User: One patch of L-dopachrome isomerase poses a mixed chemical problem. Greasy side chains lie on its helices among polar and charged ones, and a neighbouring loop adds histidine, proline and an acid. What could a nanobody offer such a surface? Here are the sequences.

Target, L-dopachrome isomerase from Patellogastropoda: MVNVCAVLKTNVHEKSIQKDFLSKFSDFLVTLTGADLKNITLELYTDVTMMRAGTTAPMLNIDFVHNSPQIDQTSKYEYANKITQFICIHLHIPEDRLQQKVDDELHYINNSQTKIHRTNRTW

Starting nanobody: QVQLVESGGGLVQAGGSLRLACIASGRTSSLKSMAWFRQAPGKEREFVAAIYLLIGETYYGESVKGRFTISRDNAKNTVYLQMNRLKPEDTAVYFCAADNVLYISVGPPENYQFWGQGTQVTVSS

A model of the two together, with the target as the first chain:
């Protein structure tokens, strides 16, 4: 079972983003990863105060976390490139102002995988 | 350097179909999108359709939406334009174009750095 979590943080204003962006991105990720739609979690944070290279021009950070066996250390760059192109086209963010982290250690309780690997604790 | 070669043009009756192909050669790995434009005699070049090569997303001019389909075969470095329910108004020289920058707007011809020589499509009534 393939699961995907993507967290997008951008300084682009909410009203500048098409209302169907999340549903389009979900459909894109189904096609890209083969995950069932119900196993995709998306979070979009808009109007974030952020800066890169001394400027607040449009930018975006994305954390893409998955347990897909199709995405390994060599293939992950191909997936990252496709995700980058989708975001650039739909959110109008230049490629050089988009930063992406692809993490293949997504785990969750009650599957055959190991227990959830979390990074949000003081441990 | 990228070279684009169109094929598949010709004469067809109104209501008929044609399939155009555009084969890219040279340094094709840098290409981000490909498009079809058309130019009828005495008219400005008109956007027909575009596809982003990596993710496969497609866009169409209003006058062809629902009748034309753009598709790609990345293994062959080829894009196709399937033209159905052709009308005399579709008569034009059809040009293939390619973009290696990733411009967000697909309609402006100035966003494309490489162009084919064109193929004639003539639709008779």
């Amino acid at each position: 079972m393939v699961n995907v979590c993507a967290v997008l943080k951008t300084n682009v204003h909410e009203k500048s983003i098409q209302k169907d962006f999340l549903s389009k991105f979900s459909d894109f990720l189904v096609t890209l990863t083969g995950a069932d739609l119900k196993n995709i979690t998306l979070e979009l944070y808009t109007d974030v105060t952020m800066m890169r290279a001394g400027t607040t021009a449009p930018m975006l950070n994305i954390d893409f976390v998955h347990n897909s066996p199709q995405i390994d250390q060599t293939s992950k760059y191909e997936y990252a490139n496709k995700i980058t192109q989708f975001i650039c086209i739909h959110l109008h963010i230049p490629e050089d102002r988009l930063q992406q982290k692809v993490d293949d250690e997504l785990h969750y309780i009650n599957n055959s995988q190991t227990k959830i690997h979390r990074t949000n604790r003081t441990w | 350097q990228v070279q684009l070669v169109e094929s598949g043009g010709g004469l067809v009756q109104a209501g008929g179909s044609l399939r155009l192909a555009c084969i890219a050669s040279g340094r094709t790995s840098s290409l981000k999108s490909m498009a079809w434009f058309r130019q009828a005699p005495g008219k400005e070049r008109e956007f027909v359709a575009a596809i982003y090569l990596l993710i496969g997303e497609t866009y169409y001019g209003e006058s062809v939406k629902g009748r034309f389909t753009i598709s790609r075969d990345n293994a062959k470095n080829t894009v196709y334009l399937q033209m159905n329910r052709l009308k005399p108004e579709d008569t034009a020289v059809y040009f293939c174009a390619a973009d290696n920058v990733l411009y967000i707007s697909v309609g402006p011809p100035e966003n494309y750095q490489f162009w084919g020589q064109g193929t004639q499509v003539t639709v008779s009534s």

How does this start meet the site?

Model: Mostly through CDR2. The binder's Tyr52 packs on the target's Ile89, Leu54 lies over Asn81, Lys82 and Gln85, and Ile55 nestles among Phe28, Lys82, Gln85, Phe86 and Ile89, with a backbone hydrogen bond to Gln85. Glu57 hydrogen-bonds to His90. In CDR3, Leu102 meets Gln85 and Glu95, and Ile104 meets His92. These contacts, and all the binding outcomes discussed below, are computational predictions from modelled structures; no experiment has tested them.

User: Take Y103P, in CDR3. What does that change do?

Model: It is expected to reduce affinity, so the start remains the current lead. Tyr103 has no steady contact with the target here, and the proline mutant has no dependable modelled placement. The contacts therefore don't explain the predicted loss.

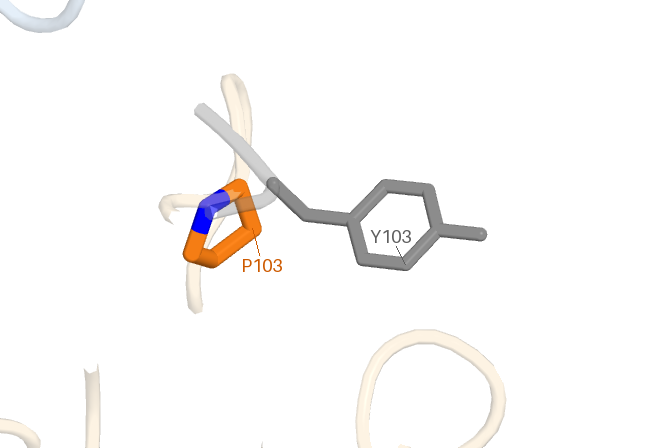
Y103P in close-up, with the old side chain gray and the new one orange; no target residue, which would be blue, is near enough to be drawn. Dashes in these pictures mark polar contacts in a single prediction; the description keeps to bonds found in a majority of the models.

User: What about three CDR2 changes together, Y52V, I55Q and Y59L?

Model: Predicted affinity falls, and the lead stays. Before the changes, Tyr52 covers Ile89, Ile55 fills its greasy spot by Phe28, Phe86 and Ile89, and Tyr59 only grazes Ile89 and His90. None of the replacements is placed reliably. Glutamine's polarity may suit Ile55's surroundings poorly, but the three effects can't be separated.

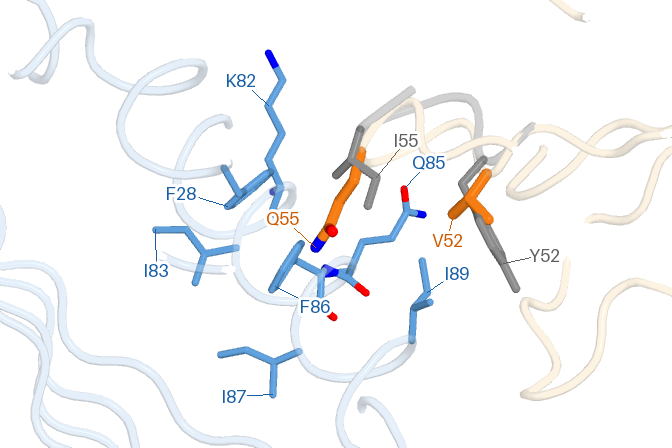
Y52V and I55Q, laid onto the earlier pose, near the target's Phe28, Lys82, Phe86 and Ile89.

User: And K32R in CDR1 combined with L54T and E57T in CDR2?

Model: This mutant is predicted to weaken binding, so it is not carried forward. Lys32 makes only slight contact with Gln85 and Glu95, while Leu54 rests on Asn81, Lys82 and Gln85, and Glu57 engages His90. The model gives no trustworthy position for the new side chains. Threonine is smaller than leucine and lacks glutamate's charge, which may matter at both CDR2 positions, though the blame can't be divided.

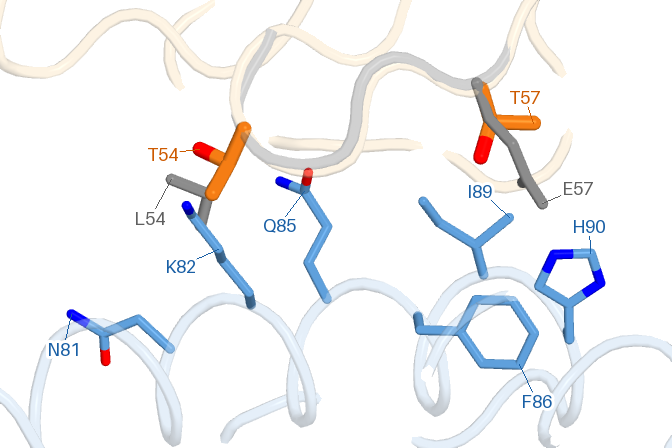
L54T and E57T, laid onto the earlier pose, near the target's Asn81, Lys82, Gln85 and His90.

User: Now CDR3 again: V101I with I104L. Both swap one greasy side chain for another.

Model: There is a predicted gain, and this mutant becomes the current lead. Residue 101 has no steady target contact before or after, and residue 104 loses its hold on His92. Tyr103 instead now packs on His92 and Ile93, with a backbone hydrogen bond to His92. That new loop contact may account for the gain, but the model doesn't show which change brings it about.

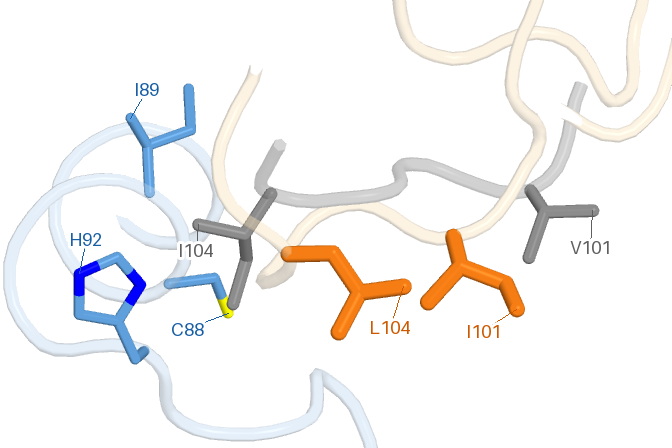
V101I and I104L near the target's Cys88, Ile89 and His92.

User: With Tyr103 now engaged, what does Y103S do?

Model: It is expected to reduce affinity by a large margin, and the lead is kept. Tyr103 packs on His92, Ile93 and Pro94 besides its backbone hydrogen bond to His92. Serine has no confidently modelled contacts. Being much smaller, it probably leaves that loop poorly covered.

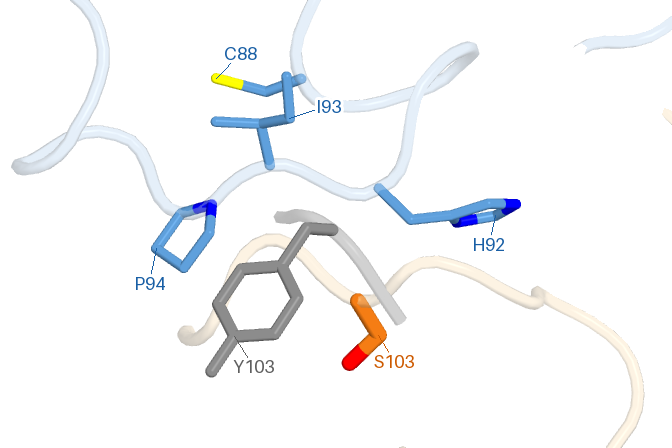
Y103S, laid onto the earlier pose, near the target's His92, Ile93 and Pro94.

User: Back to CDR2, with Y52L and L54T as a pair?

Model: A large predicted loss, so the lead doesn't move. Tyr52 had covered Ile89, and Leu54 had covered Asn81, Lys82 and Gln85; neither replacement settles into a reliable pose. Both new side chains are smaller, so thinner cover over the helix is a plausible cause, shared in unknown proportion.

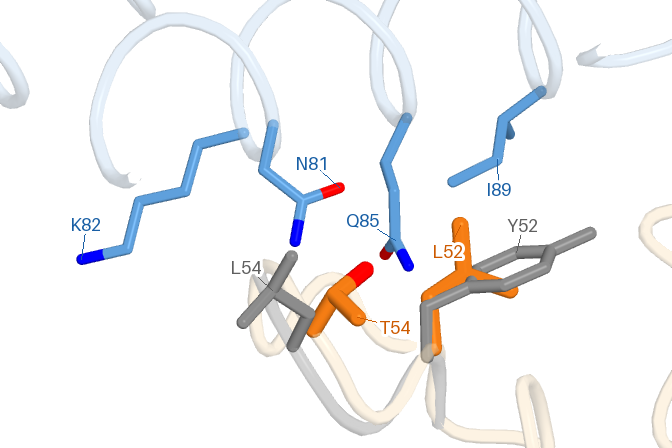
Y52L and L54T, laid onto the earlier pose, near the target's Asn81, Lys82, Gln85 and Ile89.

User: Suppose the replacements stay greasy: Y52F, I55F and L102M?

Model: Predicted affinity drops steeply, and the mutant is set aside. The lead has Tyr52 on Ile89, Ile55 among Phe28, Lys82, Gln85, Phe86 and Ile89, and Leu102 against Gln85, Cys88, Ile89 and Glu95. No dependable contacts are modelled for the new trio. Phenylalanine may be too bulky where Ile55 fits, but no change here is tested alone.

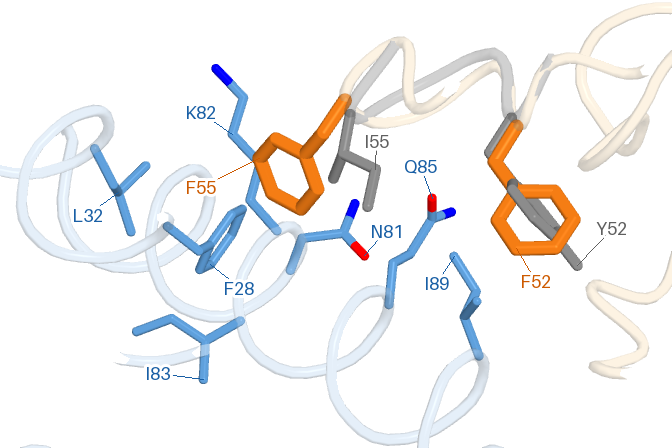
Y52F and I55F, laid onto the earlier pose, near the target's Phe28, Lys82, Gln85 and Ile89.

User: D99S removes a negative charge from CDR3. How does it fare?

Model: It is predicted to strengthen binding, and it joins the current lead. Neither aspartate nor serine has a steady contact with the target, so the modelled interface offers no explanation for the improvement.

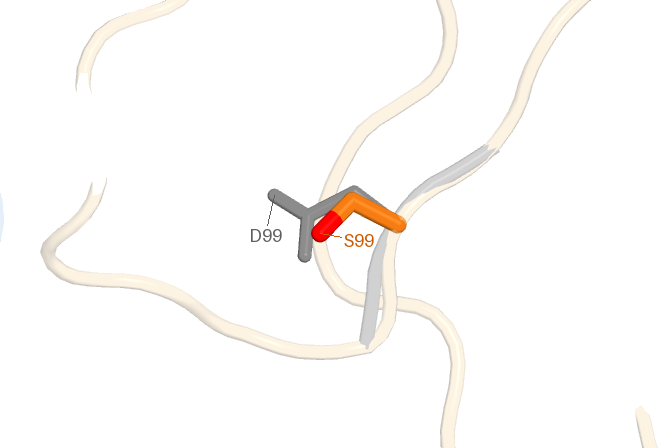
D99S in close-up, with no target residue near enough to be drawn.

User: Next, S33A in CDR1 together with Y103P and S105D in CDR3. Y103P has been seen before, in a different background.

Model: This time the combination is expected to enhance affinity, and it becomes the current lead. Residues 33 and 105 touch nothing steadily before or after. Tyr103 gives up its contacts with His92, Ile93 and Pro94, but Leu104 takes over all three, while Leu102 loses Cys88. Leucine's greasy side chain may suit Ile93 and Pro94. Which of the three changes drives the predicted gain is unresolved.

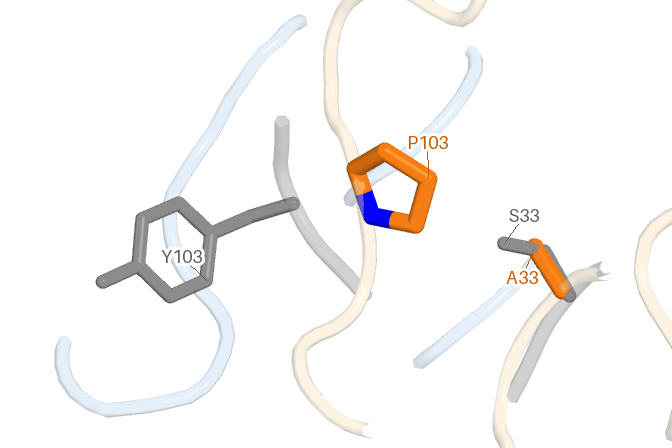
S33A and Y103P, with the old binder laid onto the new pose and no target residue near enough to be drawn.

User: What happens with K32A, Y52D and I55V?

Model: Binding is predicted to weaken greatly, so the lead stands. Lys32 now forms a salt bridge with Glu95, Tyr52 packs on Ile89, and Ile55 sits against Phe28, Lys82, Phe86 and Ile89. The replacements have no reliable placement. Alanine cannot form that salt bridge, a likely contributor, but the other two changes may matter as much.

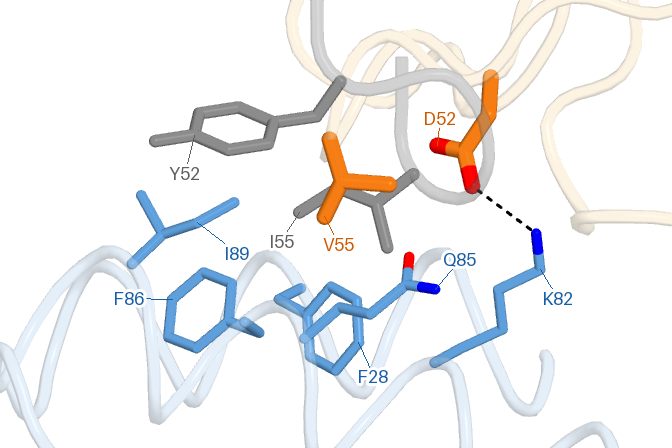
Y52D and I55V near the target's Phe28, Lys82, Phe86 and Ile89.

User: And L54K with L102I?

Model: Another large predicted loss; the lead is unchanged. Leu54 lies on Asn81, Lys82 and Gln85, and Leu102 on Gln85, Ile89 and Glu95. Neither new side chain is modelled with confidence. Lysine at 54 would bring a positive charge close to the target's Lys82, which may repel it, though L102I could also contribute.

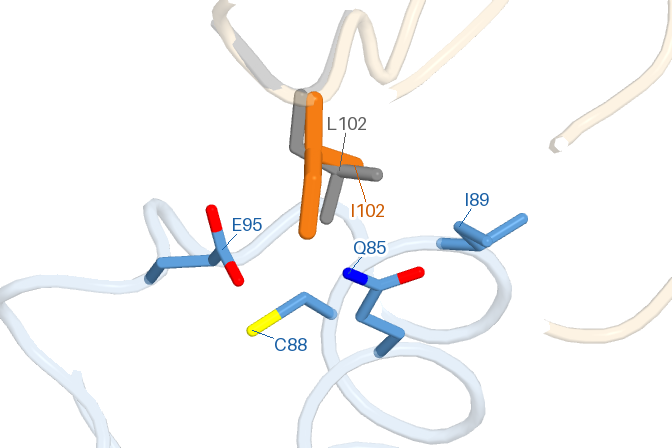
L102I, laid onto the earlier pose, near the target's Gln85, Cys88, Ile89 and Glu95.

User: Y52W enlarges the ring in CDR2, and L102H adds a ring in CDR3. Together?

Model: Predicted affinity falls sharply, and the lead is retained. Tyr52's contact with Ile89 and Leu102's with Gln85, Ile89 and Glu95 have no dependable counterparts in the mutant. Histidine is more polar than leucine and may be a poorer partner for Ile89. The part played by tryptophan remains unknown.

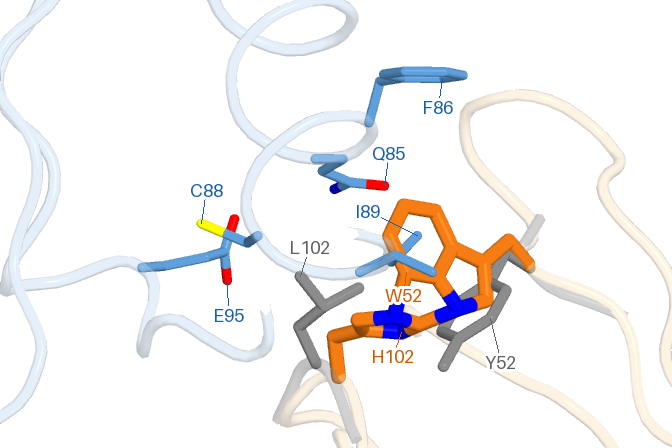
Y52W and L102H, laid onto the earlier pose, near the target's Gln85, Phe86, Ile89 and Glu95.

User: E57T came up earlier in a group. What does it do alone?

Model: Alone, it is expected to reduce affinity severely, so Glu57 stays. Glu57 packs on Phe86 and His90 and hydrogen-bonds to His90; threonine keeps no steady contact. Ile55 gains Gln85 and Tyr59 gains Ile89, evidently without making up the difference. The likely reason is that threonine is shorter and lacks glutamate's negative charge.

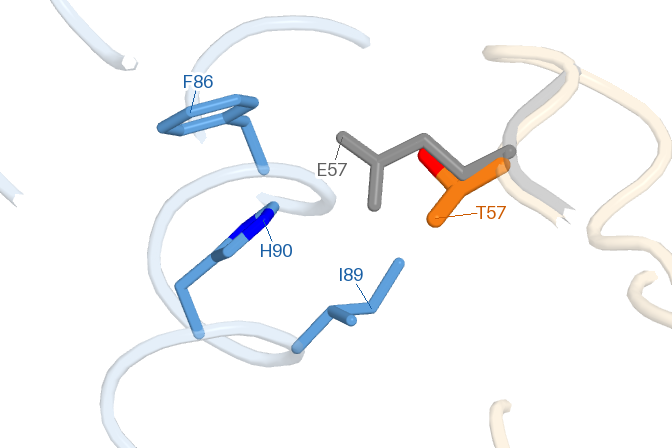
E57T near the target's Phe86, Ile89 and His90.

User: How about L54Y, Y59L and L102A?

Model: The prediction is a heavy loss, and the lead holds. Yet Tyr54 keeps Asn81, Lys82 and Gln85, and backbone hydrogen bonds to Gln85 appear from residues 32, 54 and 55. Tyr52 also reaches Gln85. On the other side, Ala102 keeps Gln85 but loses Ile89 and Glu95, Leu59 loses a faint touch on Ile89 and His90, and Leu104 loses Pro94. Alanine's small size may be part of the cause, but the changes aren't separated.

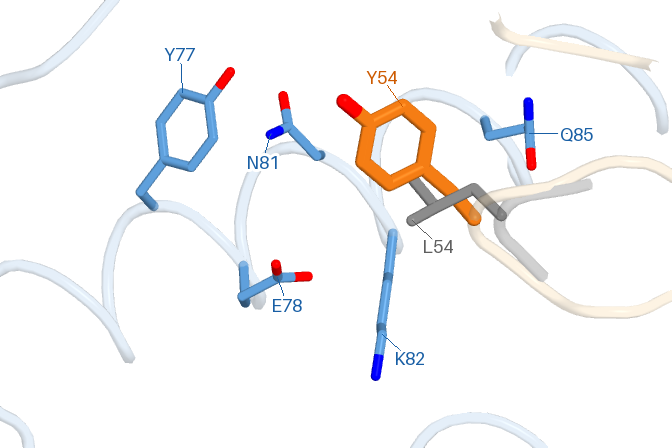
L54Y near the target's Tyr77, Glu78, Asn81, Lys82 and Gln85.

User: And I101T with L104P, in CDR3?

Model: Binding is predicted to be much weaker, so this mutant is dropped. Residue 101 has no steady contact either way. Leu104 packs on His92, Ile93 and Pro94, whereas Pro104 only brushes His92. The smaller proline probably covers less of the loop, though I101T may also play a part.

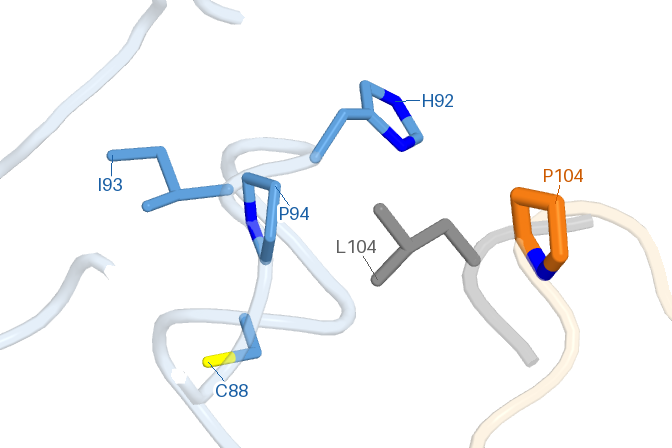
L104P near the target's His92, Ile93 and Pro94.

User: Which design is the overall best, then?

Model: It is the lead carrying S33A, D99S, V101I, Y103P, I104L and S105D, predicted to bind far better than the start, with a confidently modelled interface.

Final design: QVQLVESGGGLVQAGGSLRLACIASGRTSSLKAMAWFRQAPGKEREFVAAIYLLIGETYYGESVKGRFTISRDNAKNTVYLQMNRLKPEDTAVYFCAASNILPLDVGPPENYQFWGQGTQVTVSS

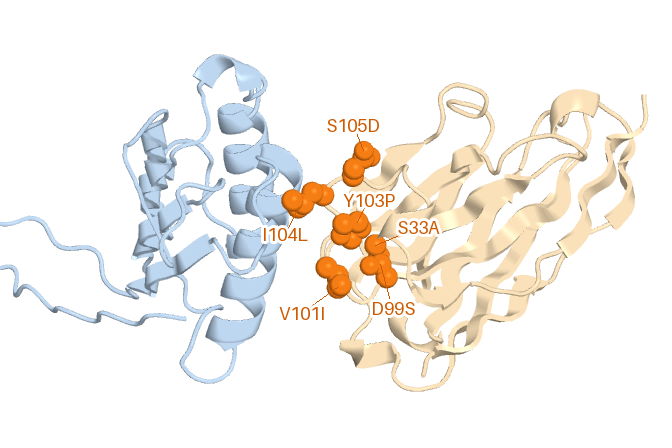
The whole final complex, with the target pale blue, the binder pale orange and the side chains that differ from the start as orange spheres.

User: What does this target want from a binder?

Model: The predictions favor a greasy core with charges at its edges. Ile55 belongs among Phe28, Phe86 and Ile89; glutamine, phenylalanine and valine all appear only in losing groups. Tyr52 on Ile89, and Leu54 and Leu102 along the helix, are also best kept, though their replacements were never tested alone. L54Y shows that keeping contacts at one position doesn't guarantee a good mutant.

Glu57 is the clearest requirement: E57T alone brings a large predicted loss, so an acid facing His90 is worth keeping. Lys32 pairs sensibly with Glu95, with less certainty.

The loop from His92 to Pro94 seems to want greasy cover, which Leu104 supplies in the final design. Residue 103 depends on its background: proline is predicted to lose in the start but belongs to a winning group later, while serine is predicted to lose badly when Tyr103 carries the loop contact. D99S is predicted to help on its own, for reasons the contacts don't show. What to avoid, then, is removing Glu57's charge, placing polar or poorly sized side chains in the greasy core, or stripping cover from the loop without a replacement.